# Substitutions in a nanobody against UPF0235 protein KDK74_05485

The target is UPF0235 protein KDK74_05485 from Opitutaceae.

Target sequence: MNSCLITIKAVPNAARSEIIGWMGDVLKVRLKAPPVDGKANAELCRFLAATLGLPKSAVTLATGGSSREKRVRIEDLTLDEVHRQITRP

Starting nanobody, numbered sequentially along the chain: QVQLQESGGGLVQPGGSLRLSCAASGFTDSIRIMGWFRQAPGKEREFVAASFRLISRTNYADSVKGRFTISTDNAKNTVYLQMNSLNSGDTAVYYCAAKGLGSGGIYSEEGYDYWGQGTQVTVSS

All structures and binding effects described here are computed, not measured.

## L to M at position 101

The first candidate replaces L101 in the binder's CDR3, which rests against target I86. Predicted affinity is essentially unchanged, and the starting design is retained. Methionine makes the same contact, suggesting that either hydrophobic side chain serves.

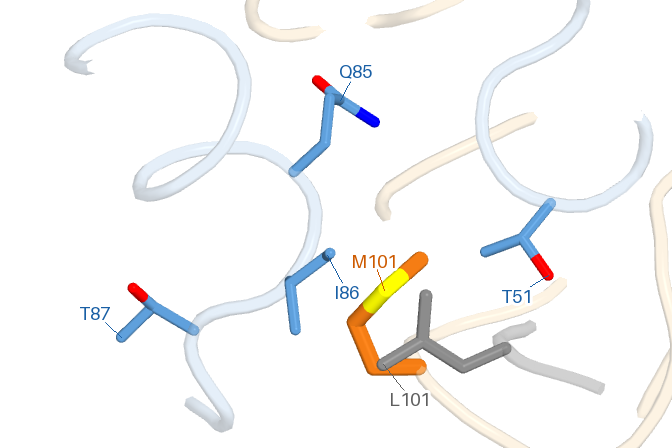
L to M at position 101 beside target T51, Q85, I86 and T87, with the old side chain gray, the new one orange and target residues blue. These views use one predicted model apiece and draw its polar contacts as dashes; only those that persist from model to model count as bonds in the text.

## S to I at position 103

Binder S103, also in CDR3, lies against target S17 and F47. With isoleucine here, the candidate outperforms the starting design in silico and becomes the best design so far. I103 contacts target R16 and E18 instead, probably using its larger nonpolar surface to cover their aliphatic portions. Elsewhere, binder F52, I55 and L101 gain contacts with target T51, L77 and I19, respectively.

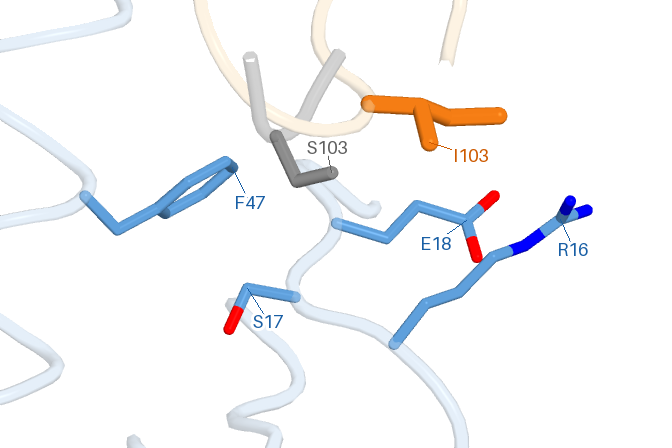
S to I at position 103, with target R16, S17, E18 and F47.

## G to E at position 104

In CDR3, G104 shares a backbone hydrogen bond with target S17. Glutamate is predicted to strengthen binding greatly and is carried forward. E104 keeps that bond, adds another to the S17 backbone, lies against target R16, S17 and K32, and forms salt bridges with K32 and R46. These positive neighbors apparently outweigh any repulsion from nearby target E43.

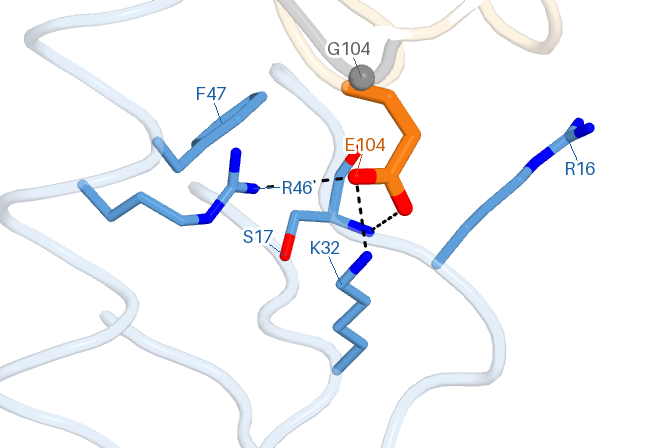
G to E at position 104, with target R16, S17, K32, R46 and F47.

## N to D at position 59

The binder's CDR2 residue N59 touches target G53 and hydrogen-bonds to its backbone. Aspartate is strongly disfavored by the calculation and is discarded. The complex cannot be modelled reliably. Asparagine can donate a hydrogen bond to a backbone carbonyl, whereas charged aspartate cannot, which may explain the loss.

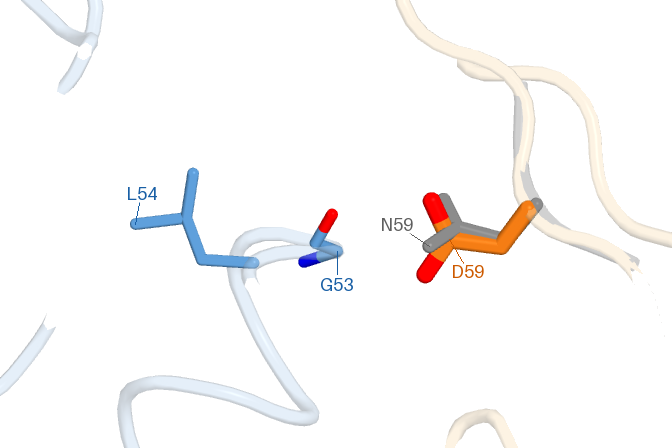
N to D at position 59, overlaid on the earlier design's pose, with target G53 and L54.

## I to V at position 33

I33, in the binder's CDR1, only grazes target T51 and Q85. Predicted affinity is higher with valine, which is kept. V33 merely brushes Q85, while binder R57 gains contact with target G53. The smaller residue may let neighboring loops settle, but its own contacts do not explain the improvement.

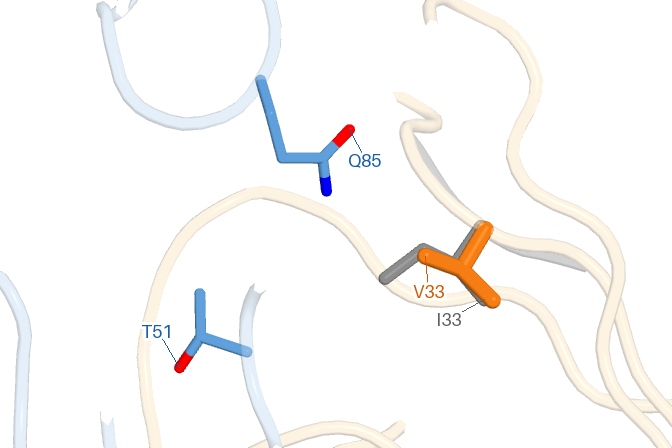
I to V at position 33, with target T51 and Q85.

## F to V at position 52

The CDR2 ring of F52 lies across target T51, L52, G53 and Q85. The valine candidate is far inferior by the score and is rejected. No dependable binding arrangement emerges, probably because valine is too small to span the surface that the ring covers.

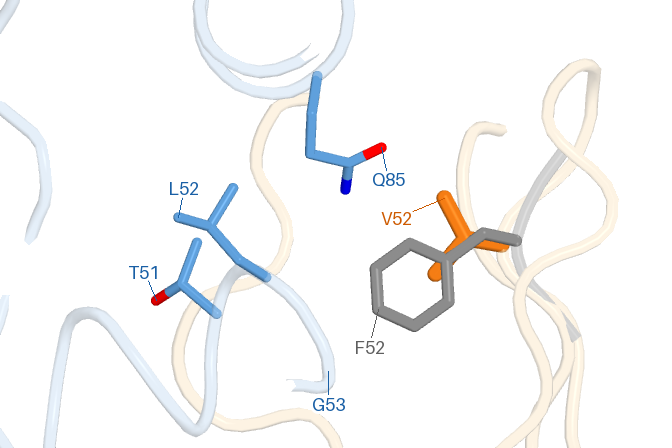
F to V at position 52, overlaid on the earlier design's pose, with target T51, L52, G53 and Q85.

## G to A at position 105

Binder G105, in CDR3, makes only glancing contact with target F47, A50 and T51. Alanine is predicted to weaken binding severely, so glycine stays. The variant's placement on the target is uncertain. Even a methyl group may crowd the target helix, or the loop may need a backbone conformation that glycine adopts more easily.

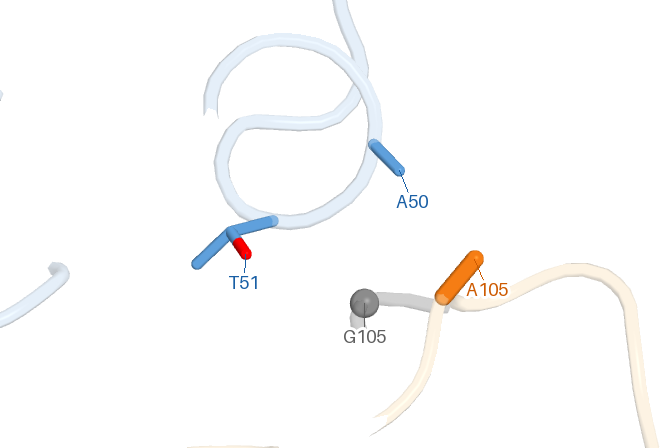
G to A at position 105, with target A50 and T51.

## R to W at position 57

R57 in CDR2 hydrogen-bonds to the backbone of target G53 and rests on G53 and L54. With tryptophan, the candidate underperforms by a wide margin in silico and is set aside. It yields no trustworthy model of the complex. A rigid indole probably cannot reproduce the reach and hydrogen-bonding geometry of arginine.

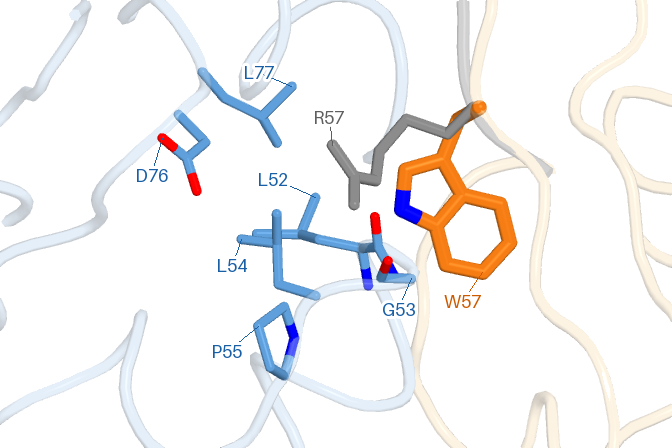
R to W at position 57, overlaid on the earlier design's pose, with target L52, G53, L54, P55, D76 and L77.

## L to V at position 54 and G to M at position 102

Binder L54, in CDR2, touches target R84 and bonds to it through its own backbone. Binder G102, in CDR3, shares a backbone hydrogen bond with target I19. Together, the substitutions are favored by the calculation, and both enter the best design so far.

Both backbone bonds persist. V54 adds contact with target Q85, and M102 settles against target I19 and I86. Binder R32 gains a hydrogen bond to the R84 backbone, while binder L101 loses contact with target I86 and R88. Methionine may take over the hydrophobic role of L101, but neither substitution can be credited alone.

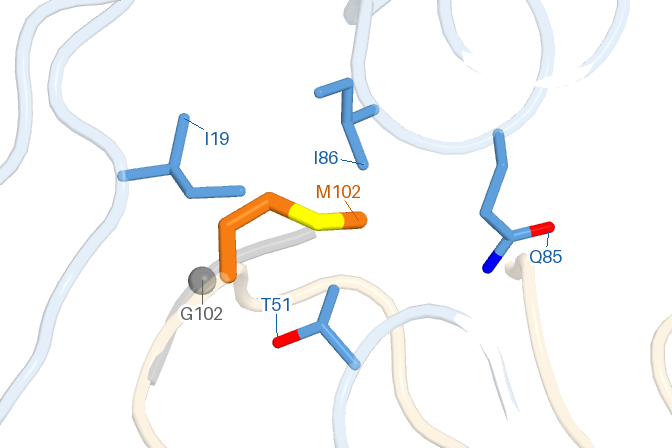
G to M at position 102, with target I19, T51, Q85 and I86.

## M to I at position 102

Binder M102 now contacts target I19 and I86 and retains the backbone bond to I19. Isoleucine gives a lower predicted affinity, and methionine is retained. The contacts are the same, so they do not account for the difference. An unbranched, flexible chain may simply fit better.

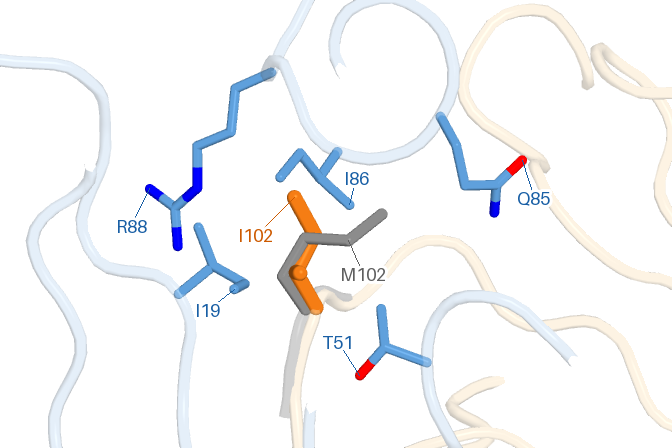
M to I at position 102, with target I19, T51, Q85, I86 and R88.

## Y to P at position 107

Y107 in CDR3 leans on target A50. The calculation heavily disfavors proline, which is not adopted. The binder's position can no longer be predicted with confidence. Losing the aromatic contact is a plausible cause, and proline may also distort the loop.

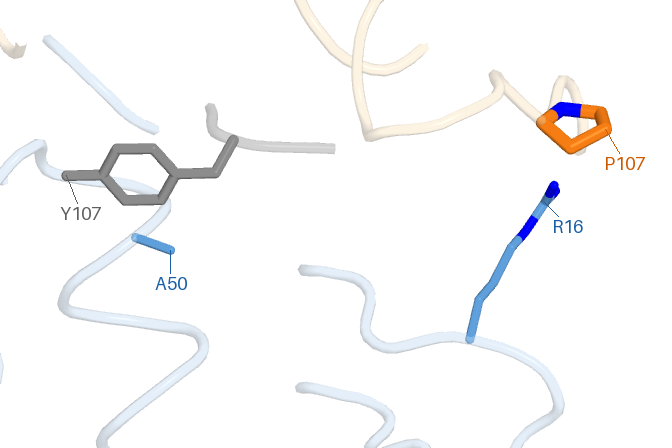
Y to P at position 107, overlaid on the earlier design's pose, with target R16 and A50.

## V to G at position 54

Binder V54 sits against target R84 and Q85, with its backbone bonded to R84. Predicted affinity is much lower with glycine, so valine remains. The backbone bond survives, but the packing disappears. Binder R32 also loses its bonds to the R84 and Q85 backbones, and binder R57 its bond to target G53. A nonpolar side chain here, whether leucine or valine, seems to steady the surrounding interface.

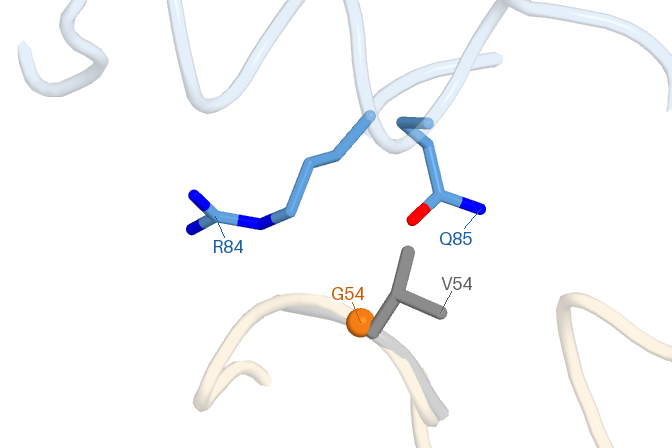
V to G at position 54, with target R84 and Q85.

## E to I at position 104

Binder E104 forms salt bridges with target K32 and R46, hydrogen-bonds to S17, and contacts R16 and K32. Isoleucine markedly underperforms in silico and is dropped. I104 only skims target R16, F47 and T51, with no salt bridges or S17 bonds, and binder R32 and V54 lose interactions with target Q85. Glutamate's advantage over both glycine and isoleucine suggests that charge and polarity matter more than bulk.

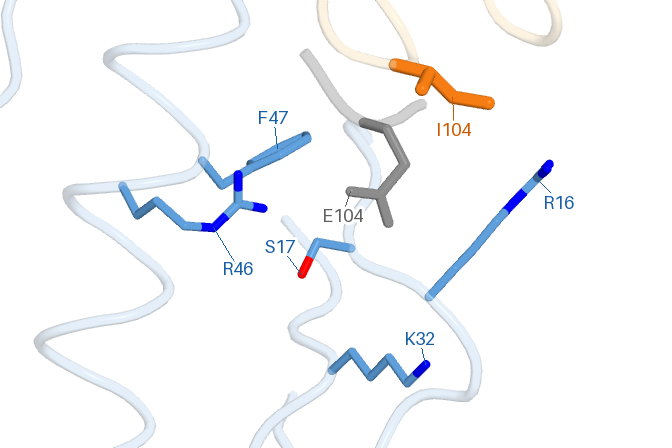
E to I at position 104, with target R16, S17, K32, R46 and F47.

## I to M at position 106

In CDR3, I106 shares a backbone hydrogen bond with target A50. The methionine candidate is inferior by the score, and isoleucine is kept. M106 preserves the bond and adds contact with target G53, while binder E110 reaches target R16. These gains leave the outcome unexplained, although branched isoleucine may hold the loop more firmly.

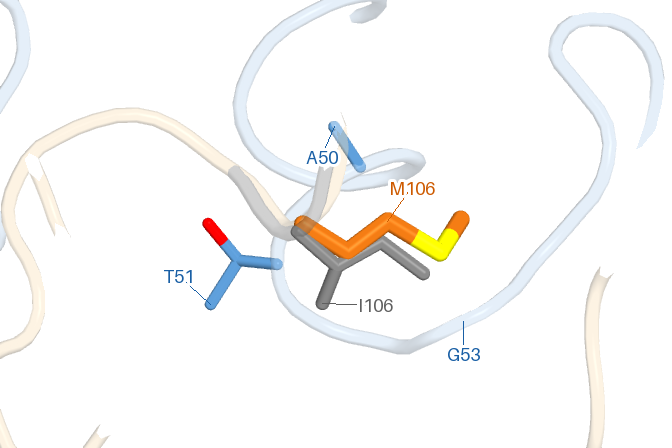
I to M at position 106, with target A50, T51 and G53.

## R to K at position 32 and Y to N at position 107

Binder R32, in CDR1, hydrogen-bonds to the backbones of target R84, Q85 and T87 and rests on Q85, while binder Y107 contacts target A50. The pair of substitutions is predicted to weaken binding substantially, and neither is carried forward.

K32 in the binder keeps the R84 and T87 bonds but loses the Q85 bond, and N107 has no persistent contact. Binder M102 gains contact with target T51, while binder R57 stops packing against G53. Arginine's broader hydrogen-bonding group and tyrosine's ring may both matter, but their effects cannot be separated.

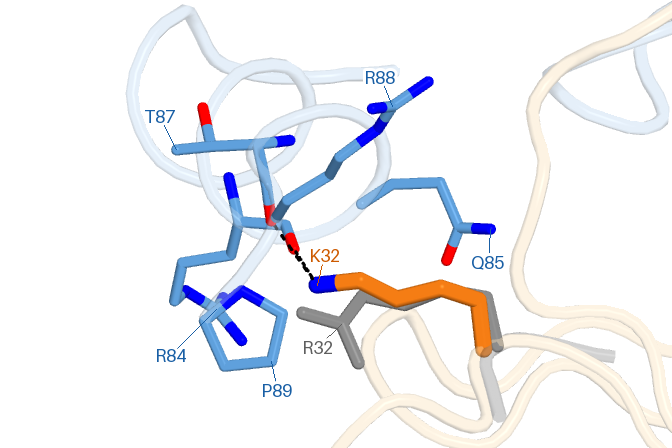
R to K at position 32, with target R84, Q85, T87, R88 and P89.

## N to L at position 59

Binder N59 still touches target G53 and bonds to its backbone. Leucine is far inferior by the score and is rejected. As with aspartate, no reliable complex is obtained. Both replacements resemble asparagine in size but lack its amide, pointing to hydrogen-bond donation as the likely requirement.

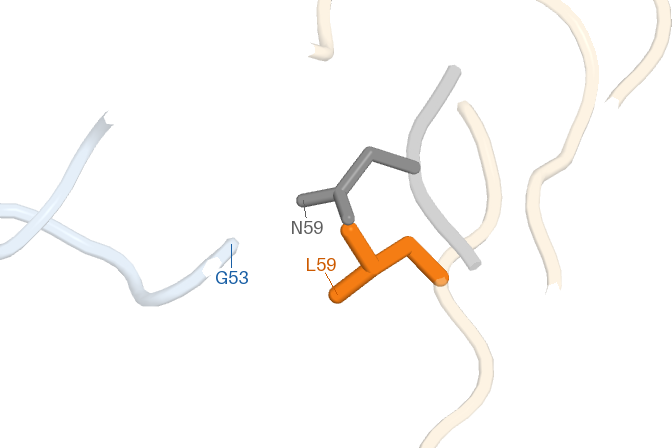
N to L at position 59, overlaid on the earlier design's pose, with target G53.

## What the predictions favor

The best design overall combines I to V at position 33, L to V at 54, G to M at 102, S to I at 103 and G to E at 104. Its predicted affinity is far higher than that of the starting nanobody, and its interface is modelled with confidence.

Final sequence: QVQLQESGGGLVQPGGSLRLSCAASGFTDSIRVMGWFRQAPGKEREFVAASFRVISRTNYADSVKGRFTISTDNAKNTVYLQMNSLNSGDTAVYYCAAKGLMIEGIYSEEGYDYWGQGTQVTVSS

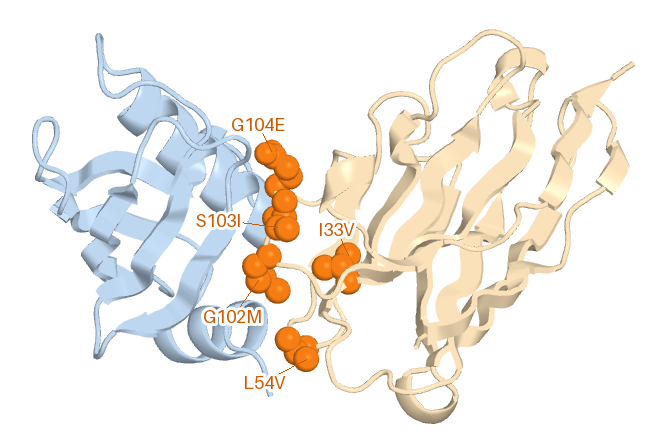
The final complex, with the target pale blue, the binder pale orange and side chains that differ from the start as orange spheres.

In CDR3, the predictions favor glutamate at binder position 104, facing target K32 and R46. Around it, they favor methionine at 102 against target I19 and I86, isoleucine at 103 against R16 and E18, glycine at 105, isoleucine at 106 and tyrosine at 107 on A50. Backbone hydrogen bonds to target S17, I19 and A50 hold this loop in the model.

In CDR1 and CDR2, they favor side chains that donate hydrogen bonds to the target's backbone: binder R57 and N59 at G53, and probably R32 at R84, Q85 and T87. An aromatic ring at 52 covers target T51 to G53 and Q85, supported by a nonpolar residue at 54 and a small valine at 33.

The changes to avoid, by these calculations, are removing the charge at 104, replacing the donors at 57 or 59, shrinking 52 or stripping the side chain from 54, enlarging 105, and placing proline at 107.